# Editing a nanobody against ribosomal RNA small subunit methyltransferase D

The starting design is a nanobody (VHH) modelled against a loop-rich patch of ribosomal RNA small subunit methyltransferase D from Chromatiales.

Target sequence: MPSTPKGRSPARGEQVRIIGGEWRSRRLRFPPARDLRPTPDRVRETLFNWLGQDLAGWRVLDLFAGSGVLGIEALSRGAAWVGFVERSARVARSLEENLARLDAPAERFTIWAMNARHWWSSPPQRFEGPIDLVFLDPPFRQPELLQEALDALAEAPWLAEDARVFVEGGAPESLRLPERFVVSRETRAGESRSLLLDRAG

Starting design: QWQLVESGGGLVQAGGSLRLSCTASGFTFNTRAMGWYRQTAGNEREWVAFINSRGGTIYADSVKGRFTISRDNAKNTVYLQMNSLKPEDTAVYYCAAWVRGIPGKVHWGQGTPVTVSS

All structures here are predictions, and computation, not experiment, decides whether an edit strengthens binding, weakens it or leaves it alone. Residues are numbered sequentially along each chain, without an antibody numbering scheme.

The binder's framework W47 and CDR2 residues F50, N52 and I58 together cover a hydrophobic surface formed by target F127, P130, P157 and W158. Nearby, binder S53 hydrogen-bonds to target E161, while binder R54 sits close to the like charges of target R180 and R199. In CDR3, W98 rests on target P130, and R100 lies against target W58 and D162.

Each set of edits is applied to the best design so far, called the working design, and compared with it.

1. Q: What does I58→S do in the binder's CDR2?

A: Computed binding goes down sharply. Isoleucine packs against target F127, P157 and W158, whereas the serine design has no reliable placement on the target. A small polar side chain is probably a poor cover for those nonpolar rings.

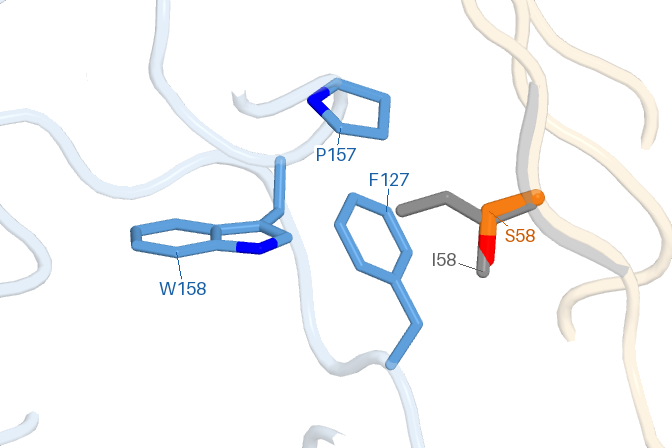
I58→S overlaid on the earlier pose, with the old side chain gray, the new one orange, and target F127, P157 and W158 blue. Dashes in these pictures mark polar contacts in a single prediction; the description keeps to bonds found in a majority of the models.

2. Q: How does R54→Y/W98→M fare?

A: It ranks far lower, with no convincing bound structure. Methionine may be unable to replace the broad ring that binder W98 lays on target P130, but the tyrosine replacing arginine beside target R180 could also be responsible.

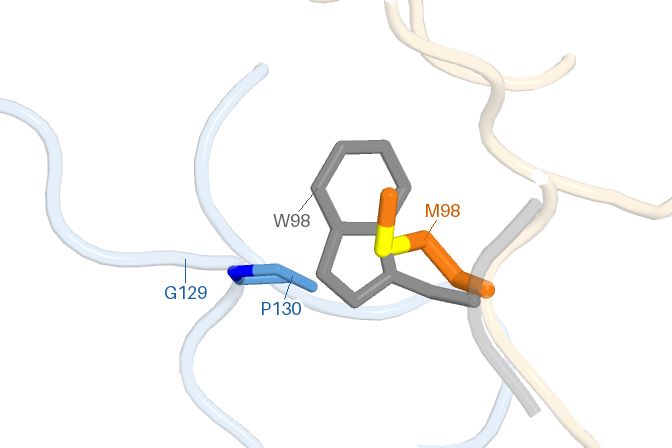
W98→M overlaid on the earlier pose, near target G129 and P130.

3. Q: What about R54→I alone?

A: The ranking is about level, so the working design stays. Isoleucine removes the positive charge near target R180 and R199 but only grazes target E155 and R180. New framework contacts with target P124, Q125 and G129 bring no clear net gain.

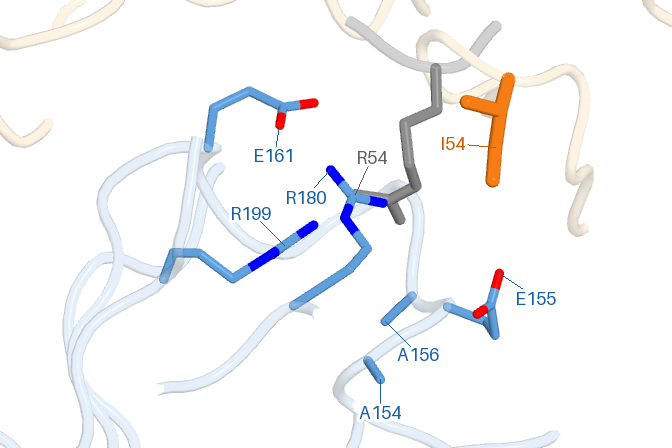
R54→I, with target E155, R180 and R199.

4. Q: What happens with two tyrosines in CDR2, R54→Y/G56→Y?

A: Computed binding falls a long way, and no dependable pose emerges. Binder G56 only brushes target P157, and R54 leans on target R180. Two bulky rings may crowd or reshape this loop, though their effects cannot be separated.

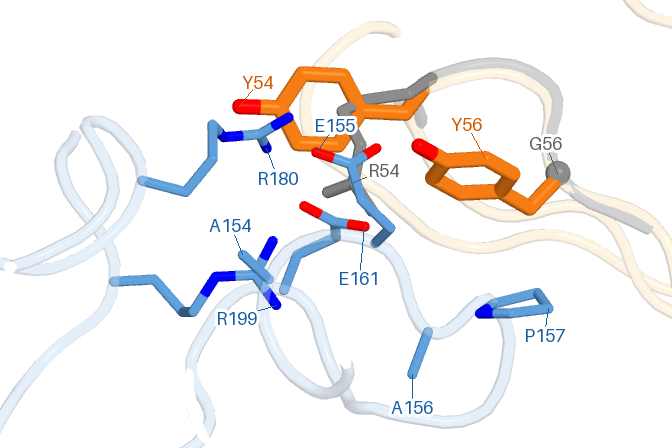
R54→Y/G56→Y overlaid on the earlier pose, near target E155, P157 and R180.

5. Q: Where does N52→L/S53→I land?

A: Far below the working design. Binder N52 sits against target P157 and S53 hydrogen-bonds to target E161; with both made hydrophobic, the binder's placement becomes uncertain. Losing the serine hydroxyl beside a carboxylate is a plausible cause, although the leucine may contribute too.

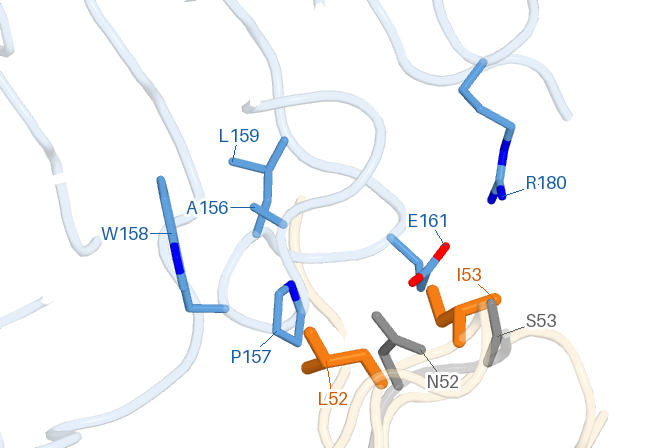
N52→L/S53→I overlaid on the earlier pose, near target P157 and E161.

6. Q: What does adding a hydroxyl with F50→Y do?

A: It sends computed binding steeply down. Binder F50 nestles among target F127, P130, P157 and W158, and the tyrosine version yields no trustworthy complex. The hydroxyl probably lacks room or a hydrogen-bond partner in this greasy spot.

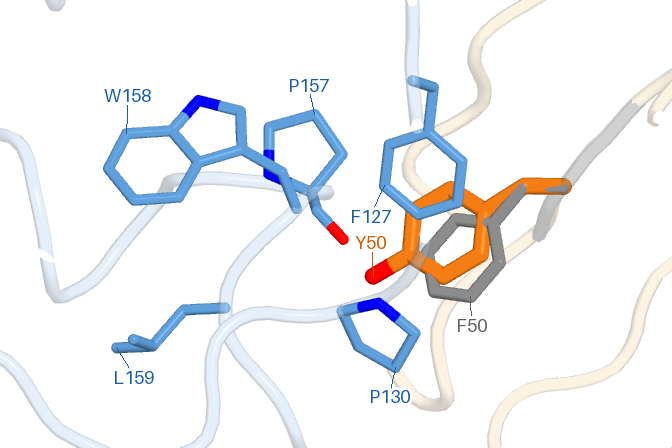
F50→Y overlaid on the earlier pose, among target F127, P130, P157 and W158.

7. Q: How does R54→L compare?

A: Computed binding is essentially unchanged, and the edit is not kept. Leucine holds the contact with target R180 without the charge, and binder W47 gains a backbone hydrogen bond with target Q125. Repulsion between the arginines seems to cost little.

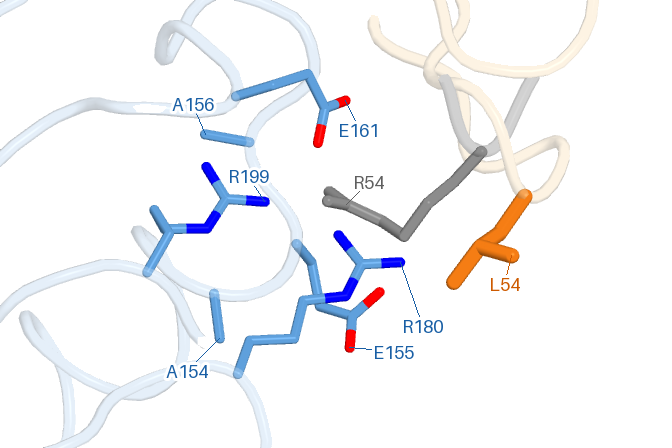
R54→L, with target E155, R180 and R199.

8. Q: What comes of M34→F/R100→T, in CDR1 and CDR3?

A: Computed binding goes up by a wide margin, and this becomes the working design. Binder position 34 has no steady contact with the target before or after. R100 lies against target W58 and D162 and hydrogen-bonds to the latter's backbone, while the shorter threonine keeps only the packing on D162. Elsewhere, binder Y37 now meets target E128, and the backbone of binder W47 hydrogen-bonds with target Q125.

A smaller residue at 100 may let the framework settle closer, or phenylalanine may brace the loops from within. Neither edit is tested alone, so the gain belongs to the pair.

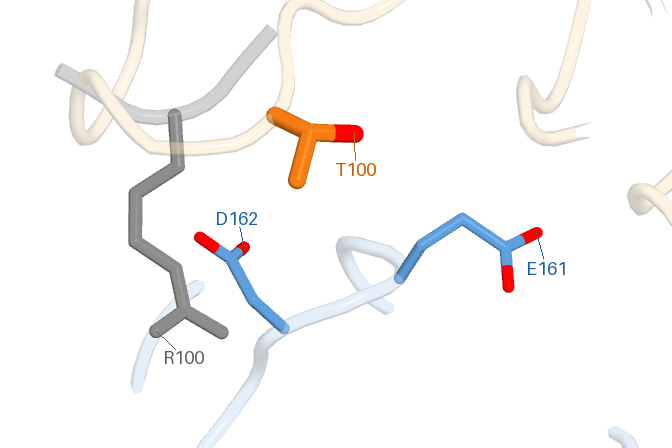
R100→T, with the old binder overlaid on the new pose, beside target E161 and D162.

9. Q: What is the effect of F50→V/I58→V?

A: The design ranks much lower. In the working design, both residues press on target P157 and W158, with F50 also reaching target F127 and I58 reaching target P123. The double valine has no well-defined pose, probably because the shorter side chains leave this patch underfilled.

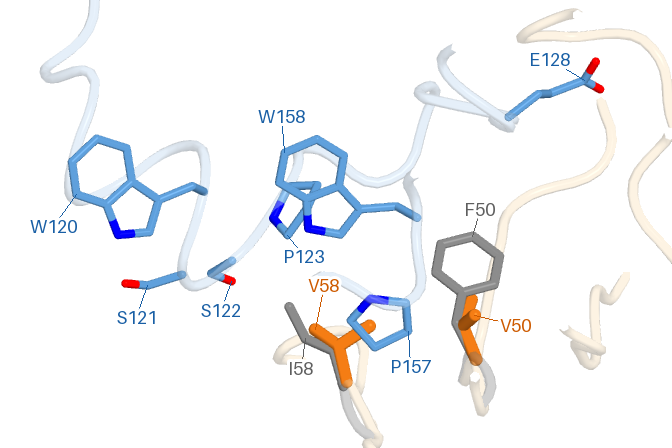
F50→V/I58→V overlaid on the earlier pose, near target P123, P157 and W158.

10. Q: What does G56→N do in CDR2?

A: It ranks higher and is carried forward into the working design. Glycine lightly touches target P157, and asparagine adds only a glancing contact with target E155. These contacts do not really explain the gain; an effect on loop shape is possible.

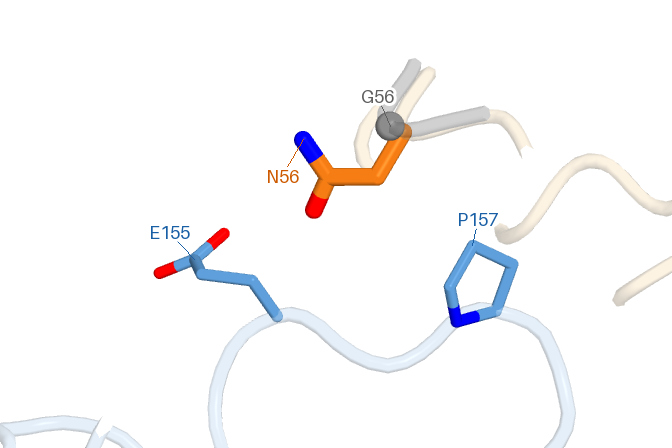
G56→N, with target E155 and P157.

11. Q: How does T57→D/P103→N turn out?

A: Computed binding drops heavily, and the complex cannot be modelled with confidence. Binder T57 only skims target P157, while P103 in CDR3 fits against target W58 and D132. The proline has more contact to lose, but this pair alone cannot assign the cause.

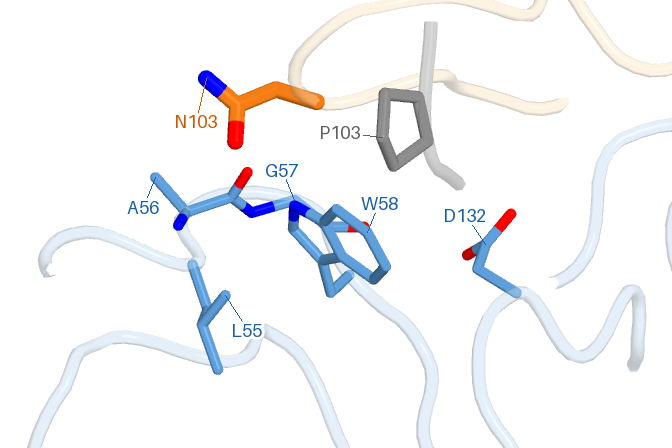
The P103→N edit of the pair, overlaid on the earlier pose near target W58 and D132.

12. Q: And P103→N by itself?

A: It also ranks far lower, again without a reliable pose. This edit is therefore enough for a large loss, and the effect of T57→D remains unknown. Proline probably both stiffens CDR3 and offers a nonpolar ring to target W58, jobs that asparagine does poorly.

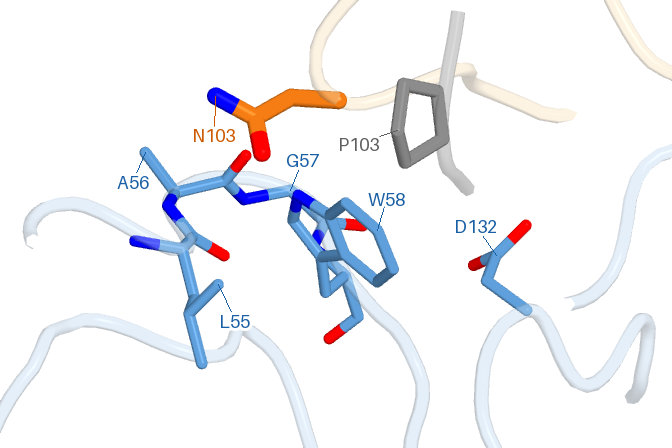
P103→N alone, overlaid on the earlier pose near target G57, W58 and D132.

13. Q: What follows from S53→H/R54→Y?

A: Computed binding goes down. Histidine still hydrogen-bonds to target E161, and tyrosine rests on target R180. However, E161 loses its hydrogen bond to the binder backbone at 53 and its contact with binder A33. The larger side chains may nudge that glutamate out of its niche, though neither edit is isolated.

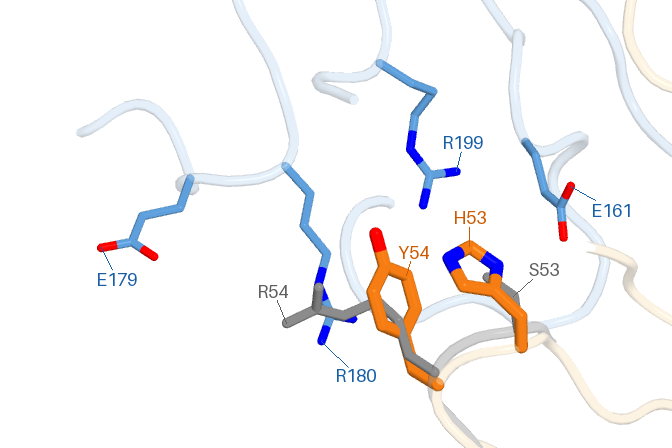
S53→H/R54→Y, with target E161, E179 and R180.

14. Q: How does W98→V/G101→A play out in CDR3?

A: The ranking falls steeply, and no credible bound arrangement appears. In the working design, W98 spans target P130, P157 and W158, and the G101 backbone hydrogen-bonds to target D162. Valine offers much less surface, and alanine may disfavor a backbone shape open to glycine; either could account for the loss.

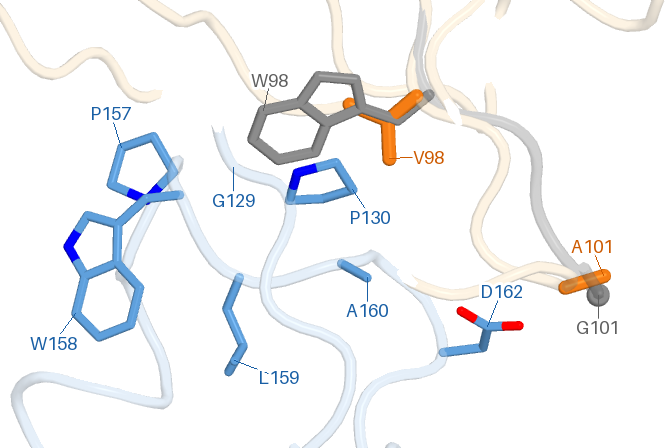
W98→V/G101→A overlaid on the earlier pose, near target P130, P157, W158 and D162.

15. Q: What if R54→G removes that side chain altogether?

A: Computed binding holds about steady, and the working design keeps its arginine. Glycine gives up both the packing and the like-charge encounter with target R180. The two may cancel, or neither may matter much, which also fits the isoleucine and leucine results.

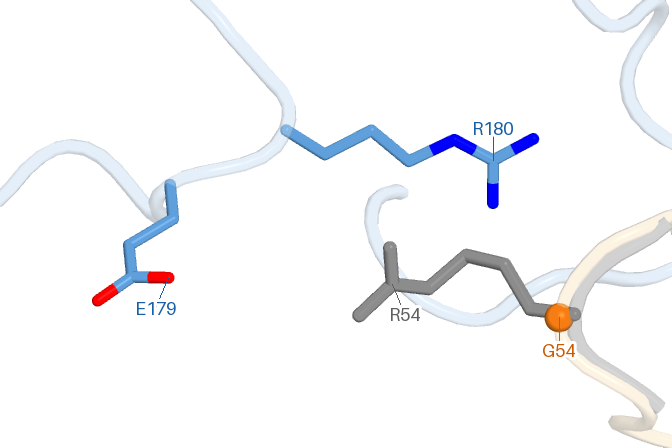
R54→G, with target E179 and R180.

16. Q: What does P103→R do?

A: It ranks lower. Arginine keeps proline's contacts with target W58 and D132, and adds packing, a salt bridge and a hydrogen bond at target D162. Elsewhere, though, binder R45 loses its salt bridge to target E128, and binder A33 loses contact with target E161. The long side chain may replace proline's packing better than asparagine does, while shifting the binder enough to outweigh the local gains.

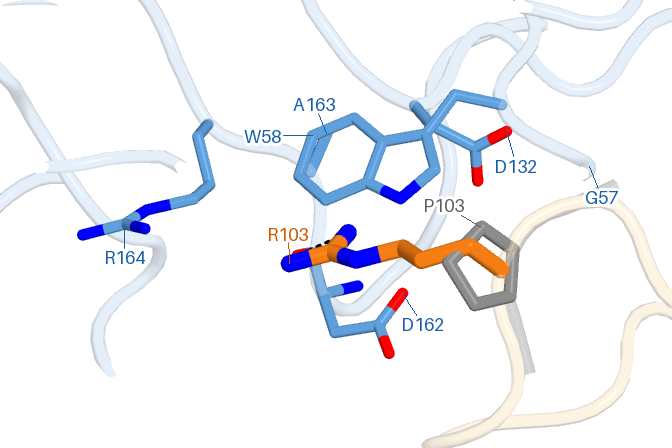
P103→R, with target W58, D132 and D162.

The best design overall is design 10, which carries M34→F/G56→N/R100→T. It ranks far higher than the start, and its interface is predicted with confidence.

Final design: QWQLVESGGGLVQAGGSLRLSCTASGFTFNTRAFGWYRQTAGNEREWVAFINSRGNTIYADSVKGRFTISRDNAKNTVYLQMNSLKPEDTAVYYCAAWVTGIPGKVHWGQGTPVTVSS

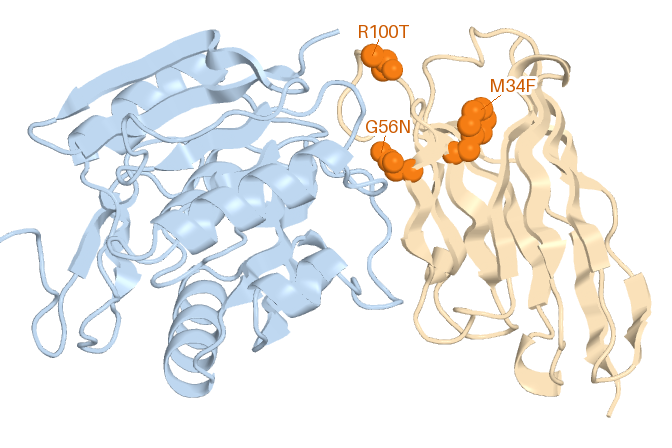
The whole final complex, with the target pale blue, the binder pale orange and the side chains that differ from the start as orange spheres.

What does this target want from a binder? The predictions favor close nonpolar packing over target F127, P130, P157 and W158. Binder F50 and I58 have the clearest support from single edits, while the case for a large aromatic at 98 rests on paired edits. A second packing site, at target W58 and D132, prefers proline at binder 103 over asparagine or arginine.

Around this core, the predictions favor compact residues facing the target's acids: binder S53 at target E161, and binder T100 and G101 at target D162. T100 is favored in combination with F34, and asparagine is preferred to glycine at binder 56. The framework also takes part in the final model, with binder W47 against target P123, Q125 and F127, and binder Y37 and R45 at target E128. Binder position 54 is permissive, accepting isoleucine, leucine or glycine, though tyrosine appears there only in pairs that rank lower.

For predicted binding, the things to avoid are shrinking the hydrophobic core, adding hydroxyls to it, loading CDR2 with bulky pairs near target E161, and gaining a local salt bridge at the expense of contacts elsewhere.